Mutating a nanobody against a bacterial rhodanese

The target was a thiosulfate sulfurtransferase (rhodanese) from Sphingobacteriaceae, possibly a single domain of the protein. All structures and binding outcomes described here were predicted by computer, and none came from an experiment.

Target sequence: MARIIKFEKNDCAPCAQVSAYLDQKGLSYETINPFDQPDLAAKFKIRTVPTVLVLENEEIQQRIIGFKPEELATIAL

Starting nanobody (VHH): QLQLVESGGGLVQAGGSMRLSCAASRNIINYLMGWHRQAPGKQRELVAKIFRTTTDYADSVKGRFTISRDNTKNTVYLQMNSLKVEDTAVYYCAALDQNTKALYWGQGTQVTVSS

The predicted pose of the binder on its target:
């Protein structure tokens, strides 16, 4: 089962667009603010929000930076 | 590119005080600014953050630490009072650009609290 993590912040329009897309597709995901959890930002090398990671067995399979519906569509249901 | 340079760290006895400074290379009025720290063998954690006039603190430092900013000097401060040995860490200035959503960190300044 893939693990989906969305790095985001409050007051972020493209972050909200990513959330709406993932919600509409029925995907379950974790939400992390990288400024509040800098250990995770460092671990996953997050340099901007929104960033969506898709993990399998703790390995990054996809890294989607920004609101990119064409890339988000490739996430397996 | 925003550059952040921390200063003011050093050695202090428990119960003492210290003020850290973070000089930014550009105007910081529209950045979320903050301080993170990483103690030996531990993960980096948020200490304090400030956006405009709104501040927030980690529970472990509430009442002892104060974050502030001087936009005319492009500088953020962390006033640390009643220091404990557990506050020993490298302290990093951090910034989030509210427009580009980019994240920045400085190189850090060492704070060592001796008993």
């Amino acid at each position: 089962m893939a693990r989906i993590i969305k790095f985001e912040k409050n007051d972020c329009a493209p972050c909200a667009q990513v959330s709406a897309y993932l919600d509409q597709k029925g995907l379950s995901y974790e939400t992390i603010n990288p400024f509040d959890q800098p250990d995770l930002a460092a671990k996953f090398k997050i340099r901007t929000v929104p960033t969506v990671l898709v993990l399998e067995n703790e390995e990054i399979q996809q890294r989607i930076i920004g609101f990119k519906p064409e890339e988000l569509a490739t996430i397996a249901l | 590119q925003l550059q952040l340079v921390e200063s003011g760290g050093g050695l202090v006895q428990a119960g003492g005080s210290m003020r850290l400074s973070c000089a930014a290379s550009r105007n910081i009025i529209n950045y979320l600014m903050g301080w993170h720290r990483q103690a030996p063998g531990k993960q980096r954690e948020l200490v304090a953050k400030i956006f405009r006039t709104t501040t927030d603190y980690a529970d472990s430092v509430k009442g002892r630490f104060t974050i502030s900013r001087d936009n005319t000097k492009n500088t953020v401060y962390l006033q640390m009072n009643s220091l404990k040995v557990e506050d020993t860490a490298v302290y990093y200035c951090a910034a989030l650009d509210q427009n580009t959503k980019a994240l920045y960190w400085g190189q850090g300044t060492q704070v060592t609290v001796s008993s």

Residues are numbered sequentially along each chain, not by an antibody scheme.

The starting design gathered around F35, a phenylalanine in a target loop. Binder residues L32, L46, K49, A94 and L96 all lay against it, and binder H36 hydrogen-bonded to its backbone. Next to it, target D36 formed a salt bridge with binder K49. The framework residues H36, Q43, R44 and W105 covered the target's helical P38, D39 and A41, with a backbone hydrogen bond joining R44 to D39.

CDR3 ran along another target loop, pairing the backbones of binder K101 and L103 with those of target V49 and R47, respectively. Binder Q98 added a hydrogen bond to target K9. Each mutant was made from the best design so far, called the incumbent, and compared with it.

1. L32F in CDR1 and L96P in CDR3 together made predicted binding much weaker. Both leucines had touched target F35, and L96 also reached target K9. The mutant could not be placed reliably on the target. Phenylalanine adds bulk and proline restricts the backbone, so either could have disturbed the fit, and this pair alone could not tell them apart.

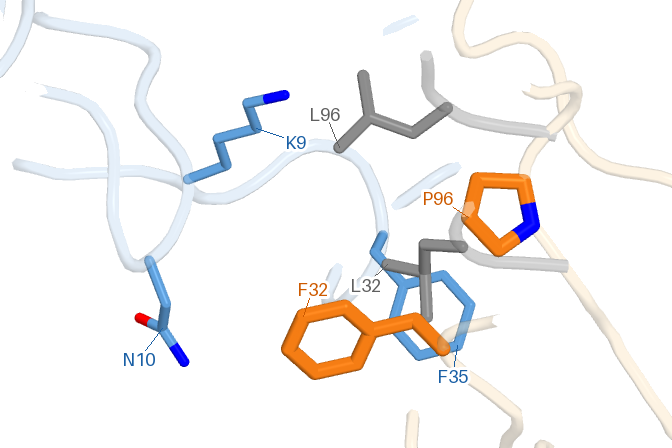
L96P and L32F near target K9, N10 and F35, with old side chains in gray, new ones in orange and target residues in blue. Each close-up shows one of several predicted models, with close polar atoms joined by dashes; the text counts only contacts that most of the models share.

2. With L32Q, computed binding went down sharply. Leucine had offered a nonpolar surface to the ring of target F35, and with glutamine no dependable binding arrangement emerged. A polar amide is costly to bury without hydrogen-bond partners, which may explain the loss.

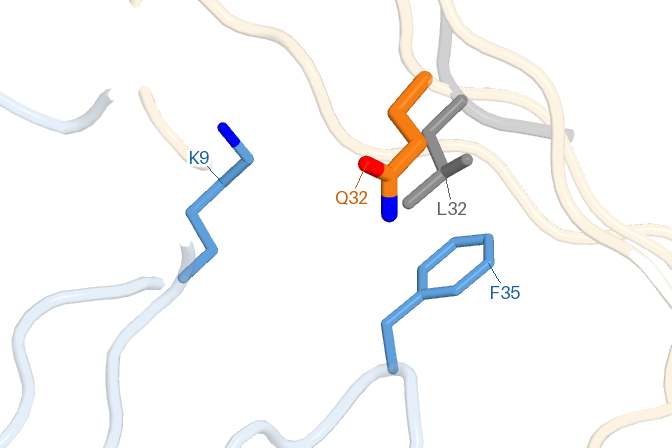
L32Q shown with target K9 and F35.

3. M33A in CDR1 came out far behind in the prediction. The methionine had only grazed target F35, yet the alanine mutant had no convincing position on the target. Direct contacts did not explain this; M33 may have supported the nanobody's own structure beneath the binding surface.

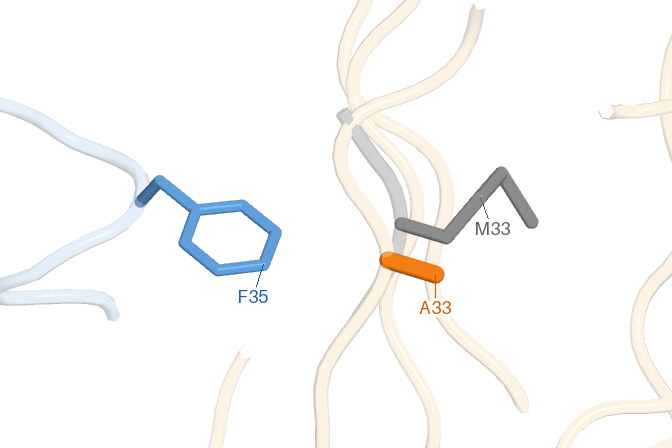
M33A shown with target F35.

4. L103Y in CDR3 lowered predicted affinity. The leucine had nestled among target P34, I46 and R47 while its backbone bonded to R47. The mutant's placement was uncertain, but a rigid, larger tyrosine plausibly fitted that space less well.

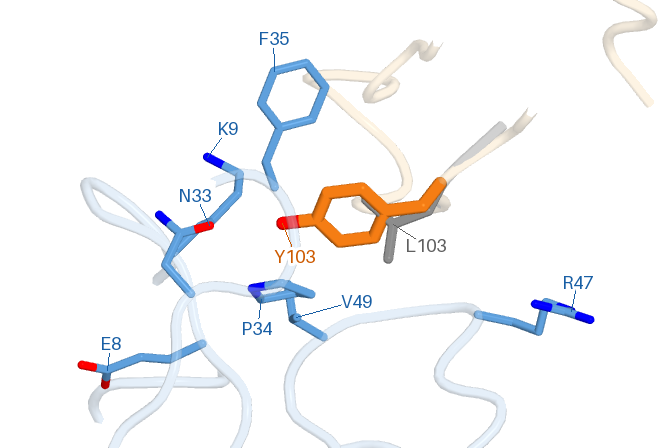
L103Y amid target residues including P34, F35, R47 and V49.

5. After G34A in CDR1, predicted affinity fell steeply. The glycine had made only marginal contact with target F35, and adding one methyl group left no trustworthy model of the complex. Glycine may have mattered for the room it left beside the ring, or for the backbone shape it allowed.

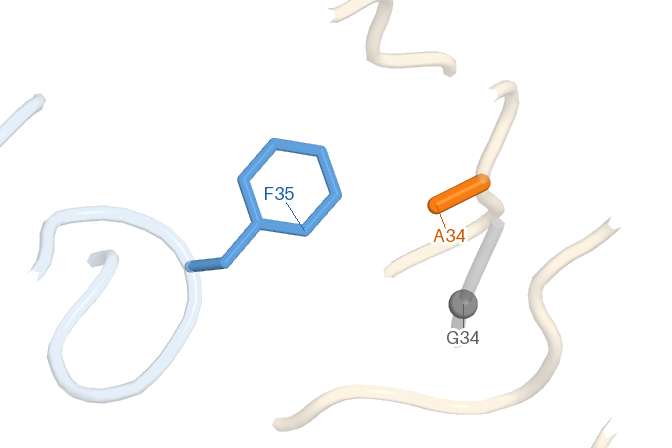
G34A beside target F35.

6. A102D in CDR3 raised predicted affinity, and this mutant became the incumbent. Alanine had scarcely reached target R47 and T48, whereas aspartate formed a hydrogen bond to T48. Giving a little-used position a polar partner was the likely benefit. The positive charge of target R47 may also have suited an acid, though no salt bridge appeared.

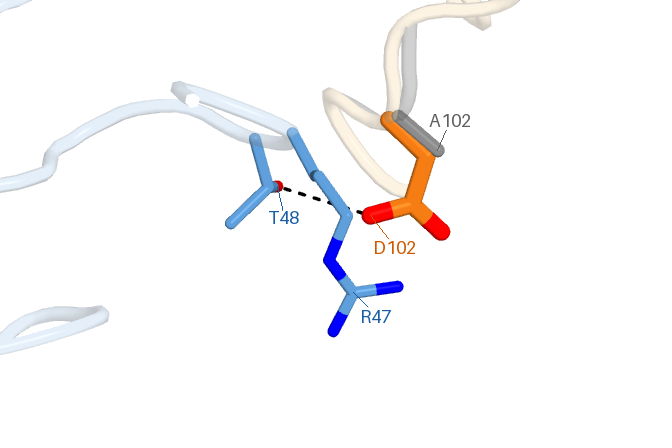
A102D with target R47 and T48.

7. M33D, made with D102 now in place, gave far weaker predicted binding. As with alanine, replacing a methionine that hardly met target F35 left the complex poorly defined. Similar results from a small nonpolar residue and a charged one suggested that methionine's hydrophobic bulk served a structural purpose.

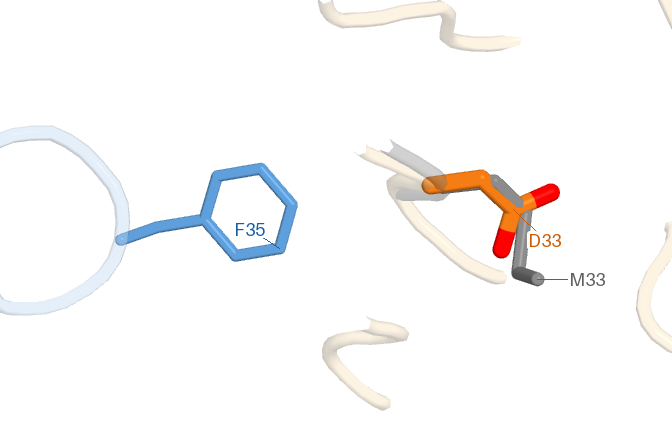
M33D near target F35, with the mutant laid onto the earlier design's pose.

8. Computed binding went down with L96N. Asparagine still touched target F35 but no longer reached target K9, and the binder shifted. Binder Q98 lost its hydrogen bond to K9, and binder K101 left target C12. In the framework, R44 traded contact with target P38 for a salt bridge and a further hydrogen bond to target D39. Those gains apparently did not repay the loosening of CDR3.

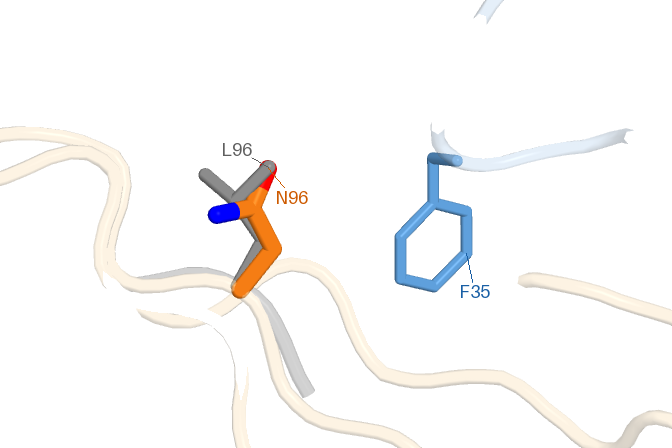
L96N near target F35, with the old binder laid onto the new pose.

9. Pairing L32V with the CDR3 mutation K101D left predicted affinity about the same, and the incumbent stayed. Valine kept the contact with target F35, which binder H36 now also lay against. Aspartate gave up target C12 but formed a salt bridge with target K9, while its backbone stayed bonded to target T48 and V49. The two mutations could each have been neutral, or their effects could have cancelled.

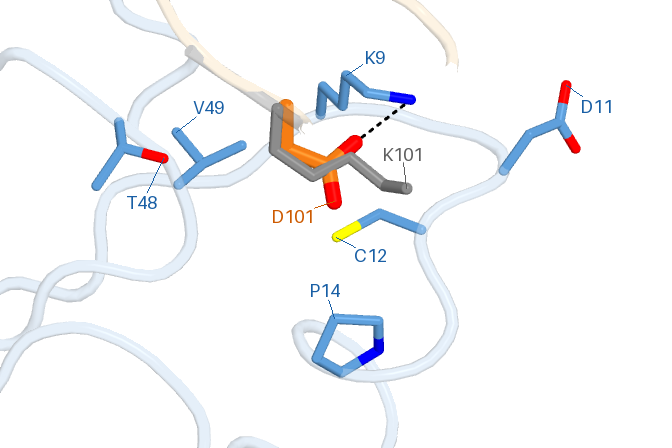
K101D with target K9, C12, T48, V49 and their neighbors.

10. L103D put the design far behind in the prediction. Leucine's contacts with target P34, I46 and R47 vanished, backbone bond included, and aspartate found no lasting partner. The binder moved, gaining some framework contacts but losing the hydrogen bonds from Q98 to target K9 and from K101 to target T48. A short, charged side chain seemed ill suited to this largely nonpolar patch, despite the nearby arginine.

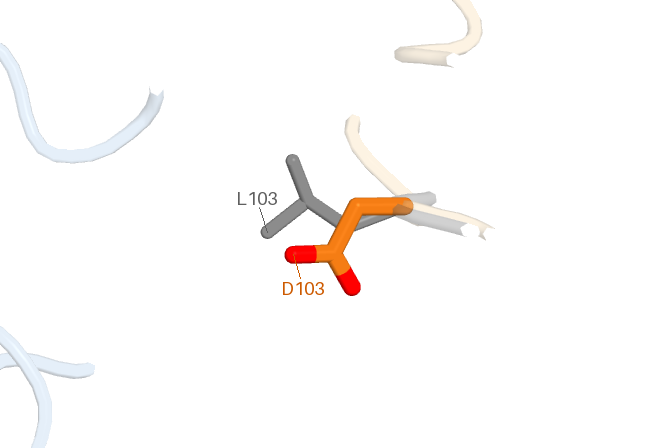
L103D, with the old binder laid onto the new pose.

11. Predicted affinity was much lower with G34F. Where glycine had just brushed target F35, a second aromatic ring produced no credible bound structure. Since alanine had also fared badly, this position probably had little tolerance for a side chain.

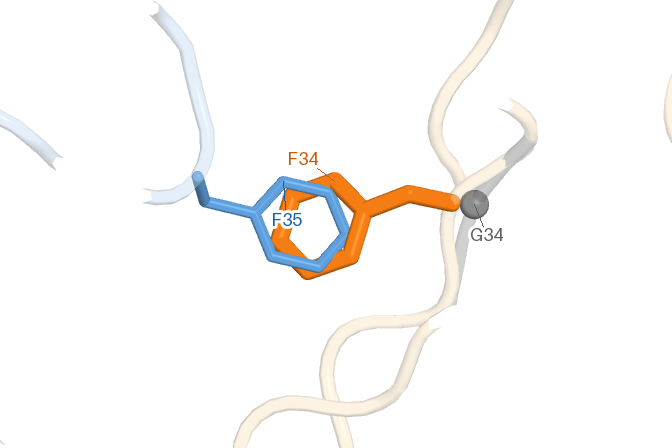
G34F beside target F35, with the mutant superimposed on the earlier design's pose.

12. L103V made predicted binding far weaker. The leucine had spanned target P34, I46 and R47, and the mutant's orientation could not be established. Valine is also hydrophobic, but it is shorter and branches closer to the backbone, so reach and shape appeared to matter as well as nonpolar character.

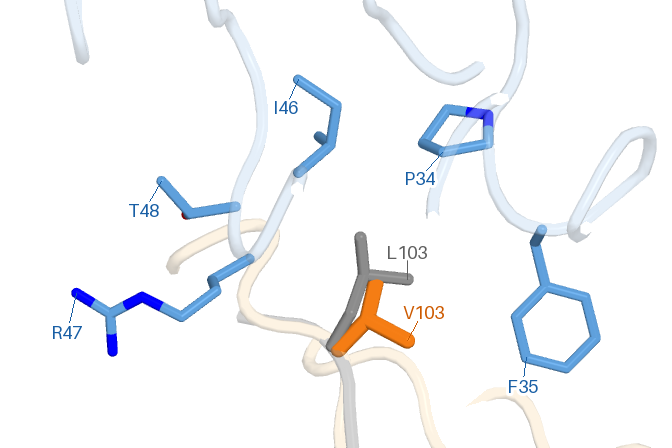
L103V near target P34, I46 and R47, with the mutant laid onto the earlier design's pose.

13. When A94D in CDR3 accompanied L103V, computed binding dropped a long way. Alanine had sat against target F35 and leucine against the adjoining patch, and no reliable complex remained. A charge beside the ring would be expected to be unfavorable, but L103V alone had already caused a large loss, so the effect of A94D stayed unknown.

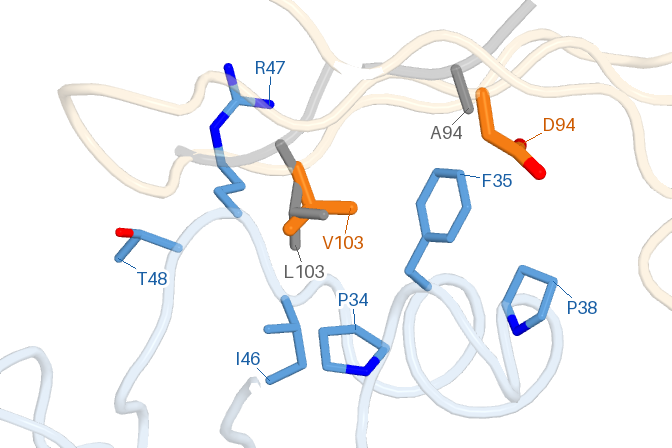
L103V and A94D with target residues including P34, F35, P38 and R47.

14. K49Y in CDR2 caused a large fall in predicted affinity. Lysine had done two jobs, lying against target F35 and pairing its charge with target D36. Tyrosine cannot form that salt bridge and may have crowded the ring, although the mutant's structure on the target was too uncertain to show this.

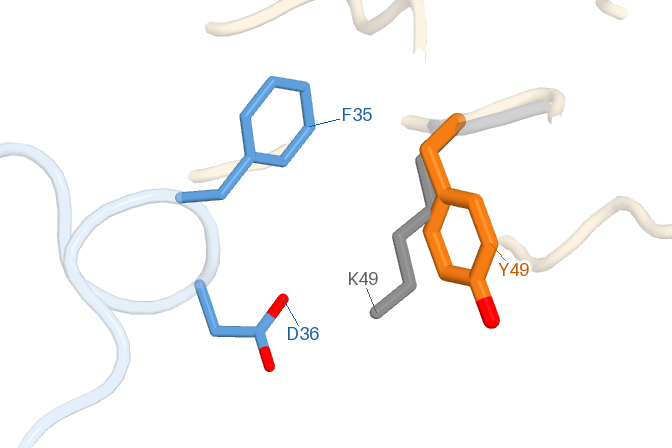
K49Y near target F35 and D36, with the mutant superimposed on the earlier design's pose.

15. L96P combined with the reversion D102A came out behind in the prediction. Proline kept target F35 but lost target K9, and alanine gave up the hydrogen bond to target T48. The binder shifted much as it had with L96N, with R44 engaging target D39 more closely while Q98 and K101 lost contacts. This sequence differed from mutant 1 only in keeping L32 and still had a defined pose, which pointed to L32F as a contributor to that earlier loss.

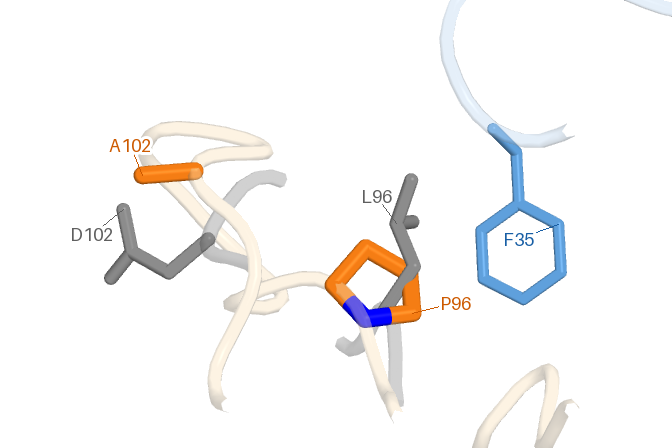
L96P and D102A with target F35, the old binder laid onto the new pose.

16. With L96M and D102S, computed binding went up, and both mutations passed into the new incumbent. Methionine retained target K9 and F35 and extended to target V49, while binder L103 picked up contact with F35. Serine only skimmed target R47 and T48, without aspartate's hydrogen bond. The contacts suggested that a longer, flexible chain at 96 filled the space better, but neither mutation was tested alone.

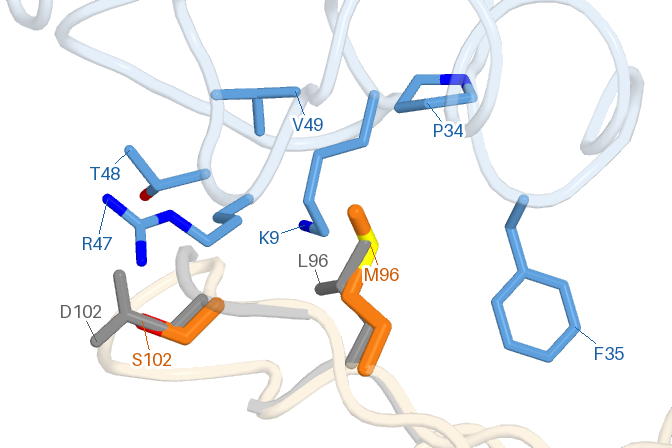
L96M and D102S with target K9, P34, F35, R47, T48 and V49.

17. Q98M and K101L together weakened predicted binding. Methionine replaced glutamine's hydrogen bond to target K9 with simple packing. Leucine preserved the backbone bonds to target T48 and V49 but exchanged lysine's contacts with target C12 and P14 for one with K9. Binder M96 also lost touch with V49. Either the missing polar bond or the altered packing could have been responsible.

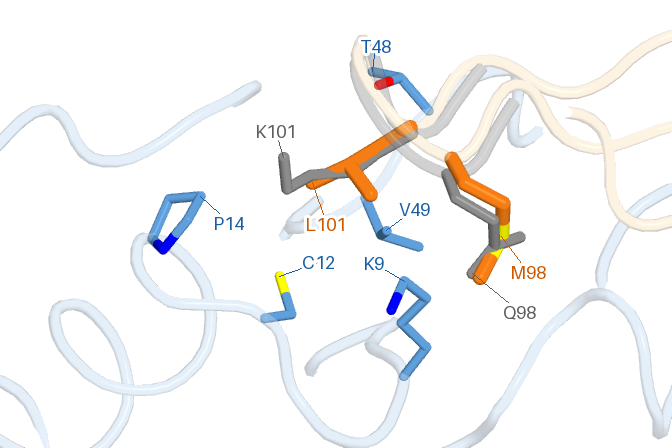
K101L and Q98M with target K9, C12, P14, T48 and V49.

18. Predicted affinity rose with K101G, which was carried forward. Glycine surrendered lysine's packing against target C12, P14 and V49 but kept the backbone hydrogen bonds to target T48 and V49. Binder M96 now reached target P34, and binder Q98 bonded to target K9 through its backbone instead of its side chain. The useful part of position 101 thus seemed to be its main chain. Removing the lysine may have let CDR3 settle better, or eased repulsion from K9.

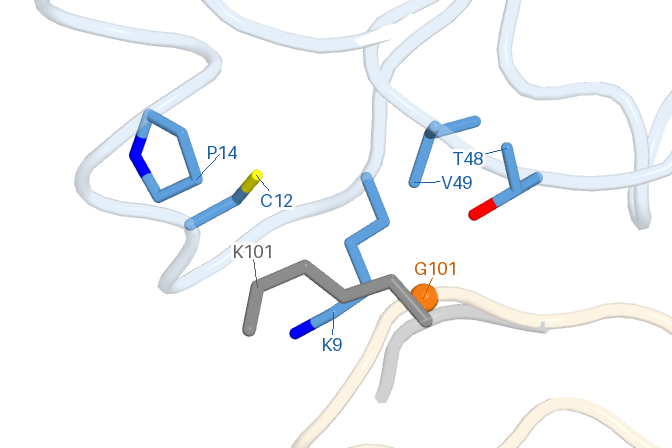
K101G with target K9, C12, P14, T48 and V49.

19. The mutant carrying Q98M and G101S had lower predicted affinity. Methionine touched target K9 without the backbone hydrogen bond that glutamine had made. Serine kept glycine's bonds and added packing against target K9 and V49, but binder M96 lost target P34 and V49, and binder H36 no longer lay against target F35. Q98M was common to this mutant and mutant 17, which cast suspicion on it without isolating its effect.

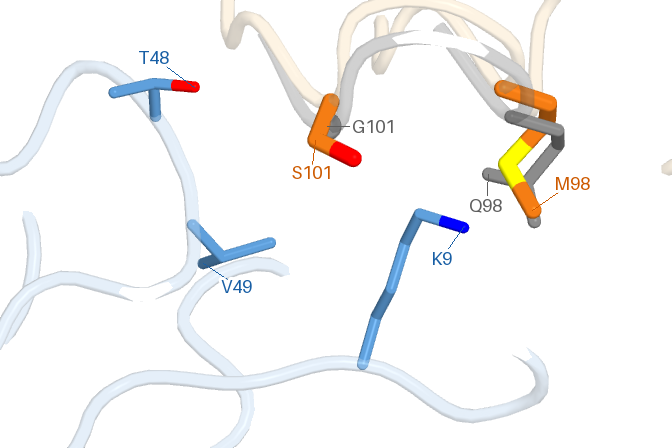
G101S and Q98M with target K9, T48 and V49.

The best design overall was mutant 18, which differed from the start by L96M, K101G and A102S, all in CDR3. Its predicted binding was far stronger than that of the starting design, and its interface was modelled with confidence.

Final sequence: QLQLVESGGGLVQAGGSMRLSCAASRNIINYLMGWHRQAPGKQRELVAKIFRTTTDYADSVKGRFTISRDNTKNTVYLQMNSLKVEDTAVYYCAAMDQNTGSLYWGQGTQVTVSS

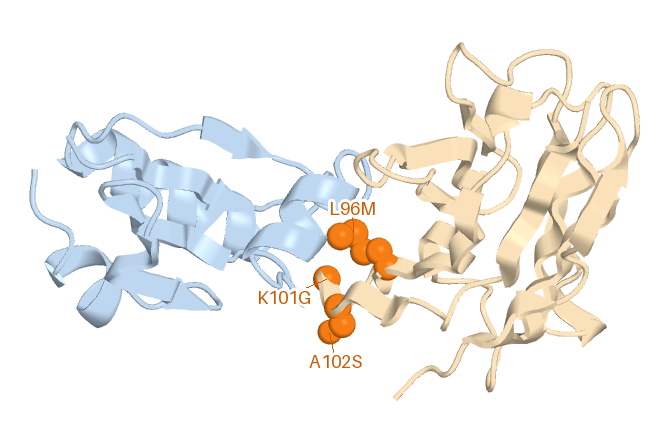
The whole final complex, with the target in pale blue, the binder in pale orange and the side chains that differ from the start as orange spheres.

Against this target, the predictions favored a close, mostly nonpolar enclosure for target F35, built from binder L32, H36, L46, K49, A94 and M96. Position 32 suited an aliphatic residue, either leucine or, in one paired mutant, valine. Position 49 suited lysine, which also paired with target D36. At 96, the leading designs had methionine, which in the best of them reached target K9, P34 and V49 as well. Binder M33 and G34 were worth keeping despite their minimal contact. The framework contacts with target P38, D39 and A41 persisted, but the residues making them were never varied.

The predictions also favored pairing the CDR3 backbone with the target loop from R47 to V49. Leucine at binder position 103 outperformed larger, shorter and charged replacements, and glycine at 101 supplied the backbone bonds with no side chain. A small polar residue suited 102, whether aspartate or serine alongside M96, and glutamine at 98 maintained a hydrogen bond to target K9.

The changes to avoid, as computed, were glutamine and probably phenylalanine at binder position 32, alanine or aspartate at 33, added bulk at 34, tyrosine at 49, asparagine and probably proline at 96, and tyrosine, valine or aspartate at 103. A94D and Q98M remained doubtful, since each appeared only alongside another mutation.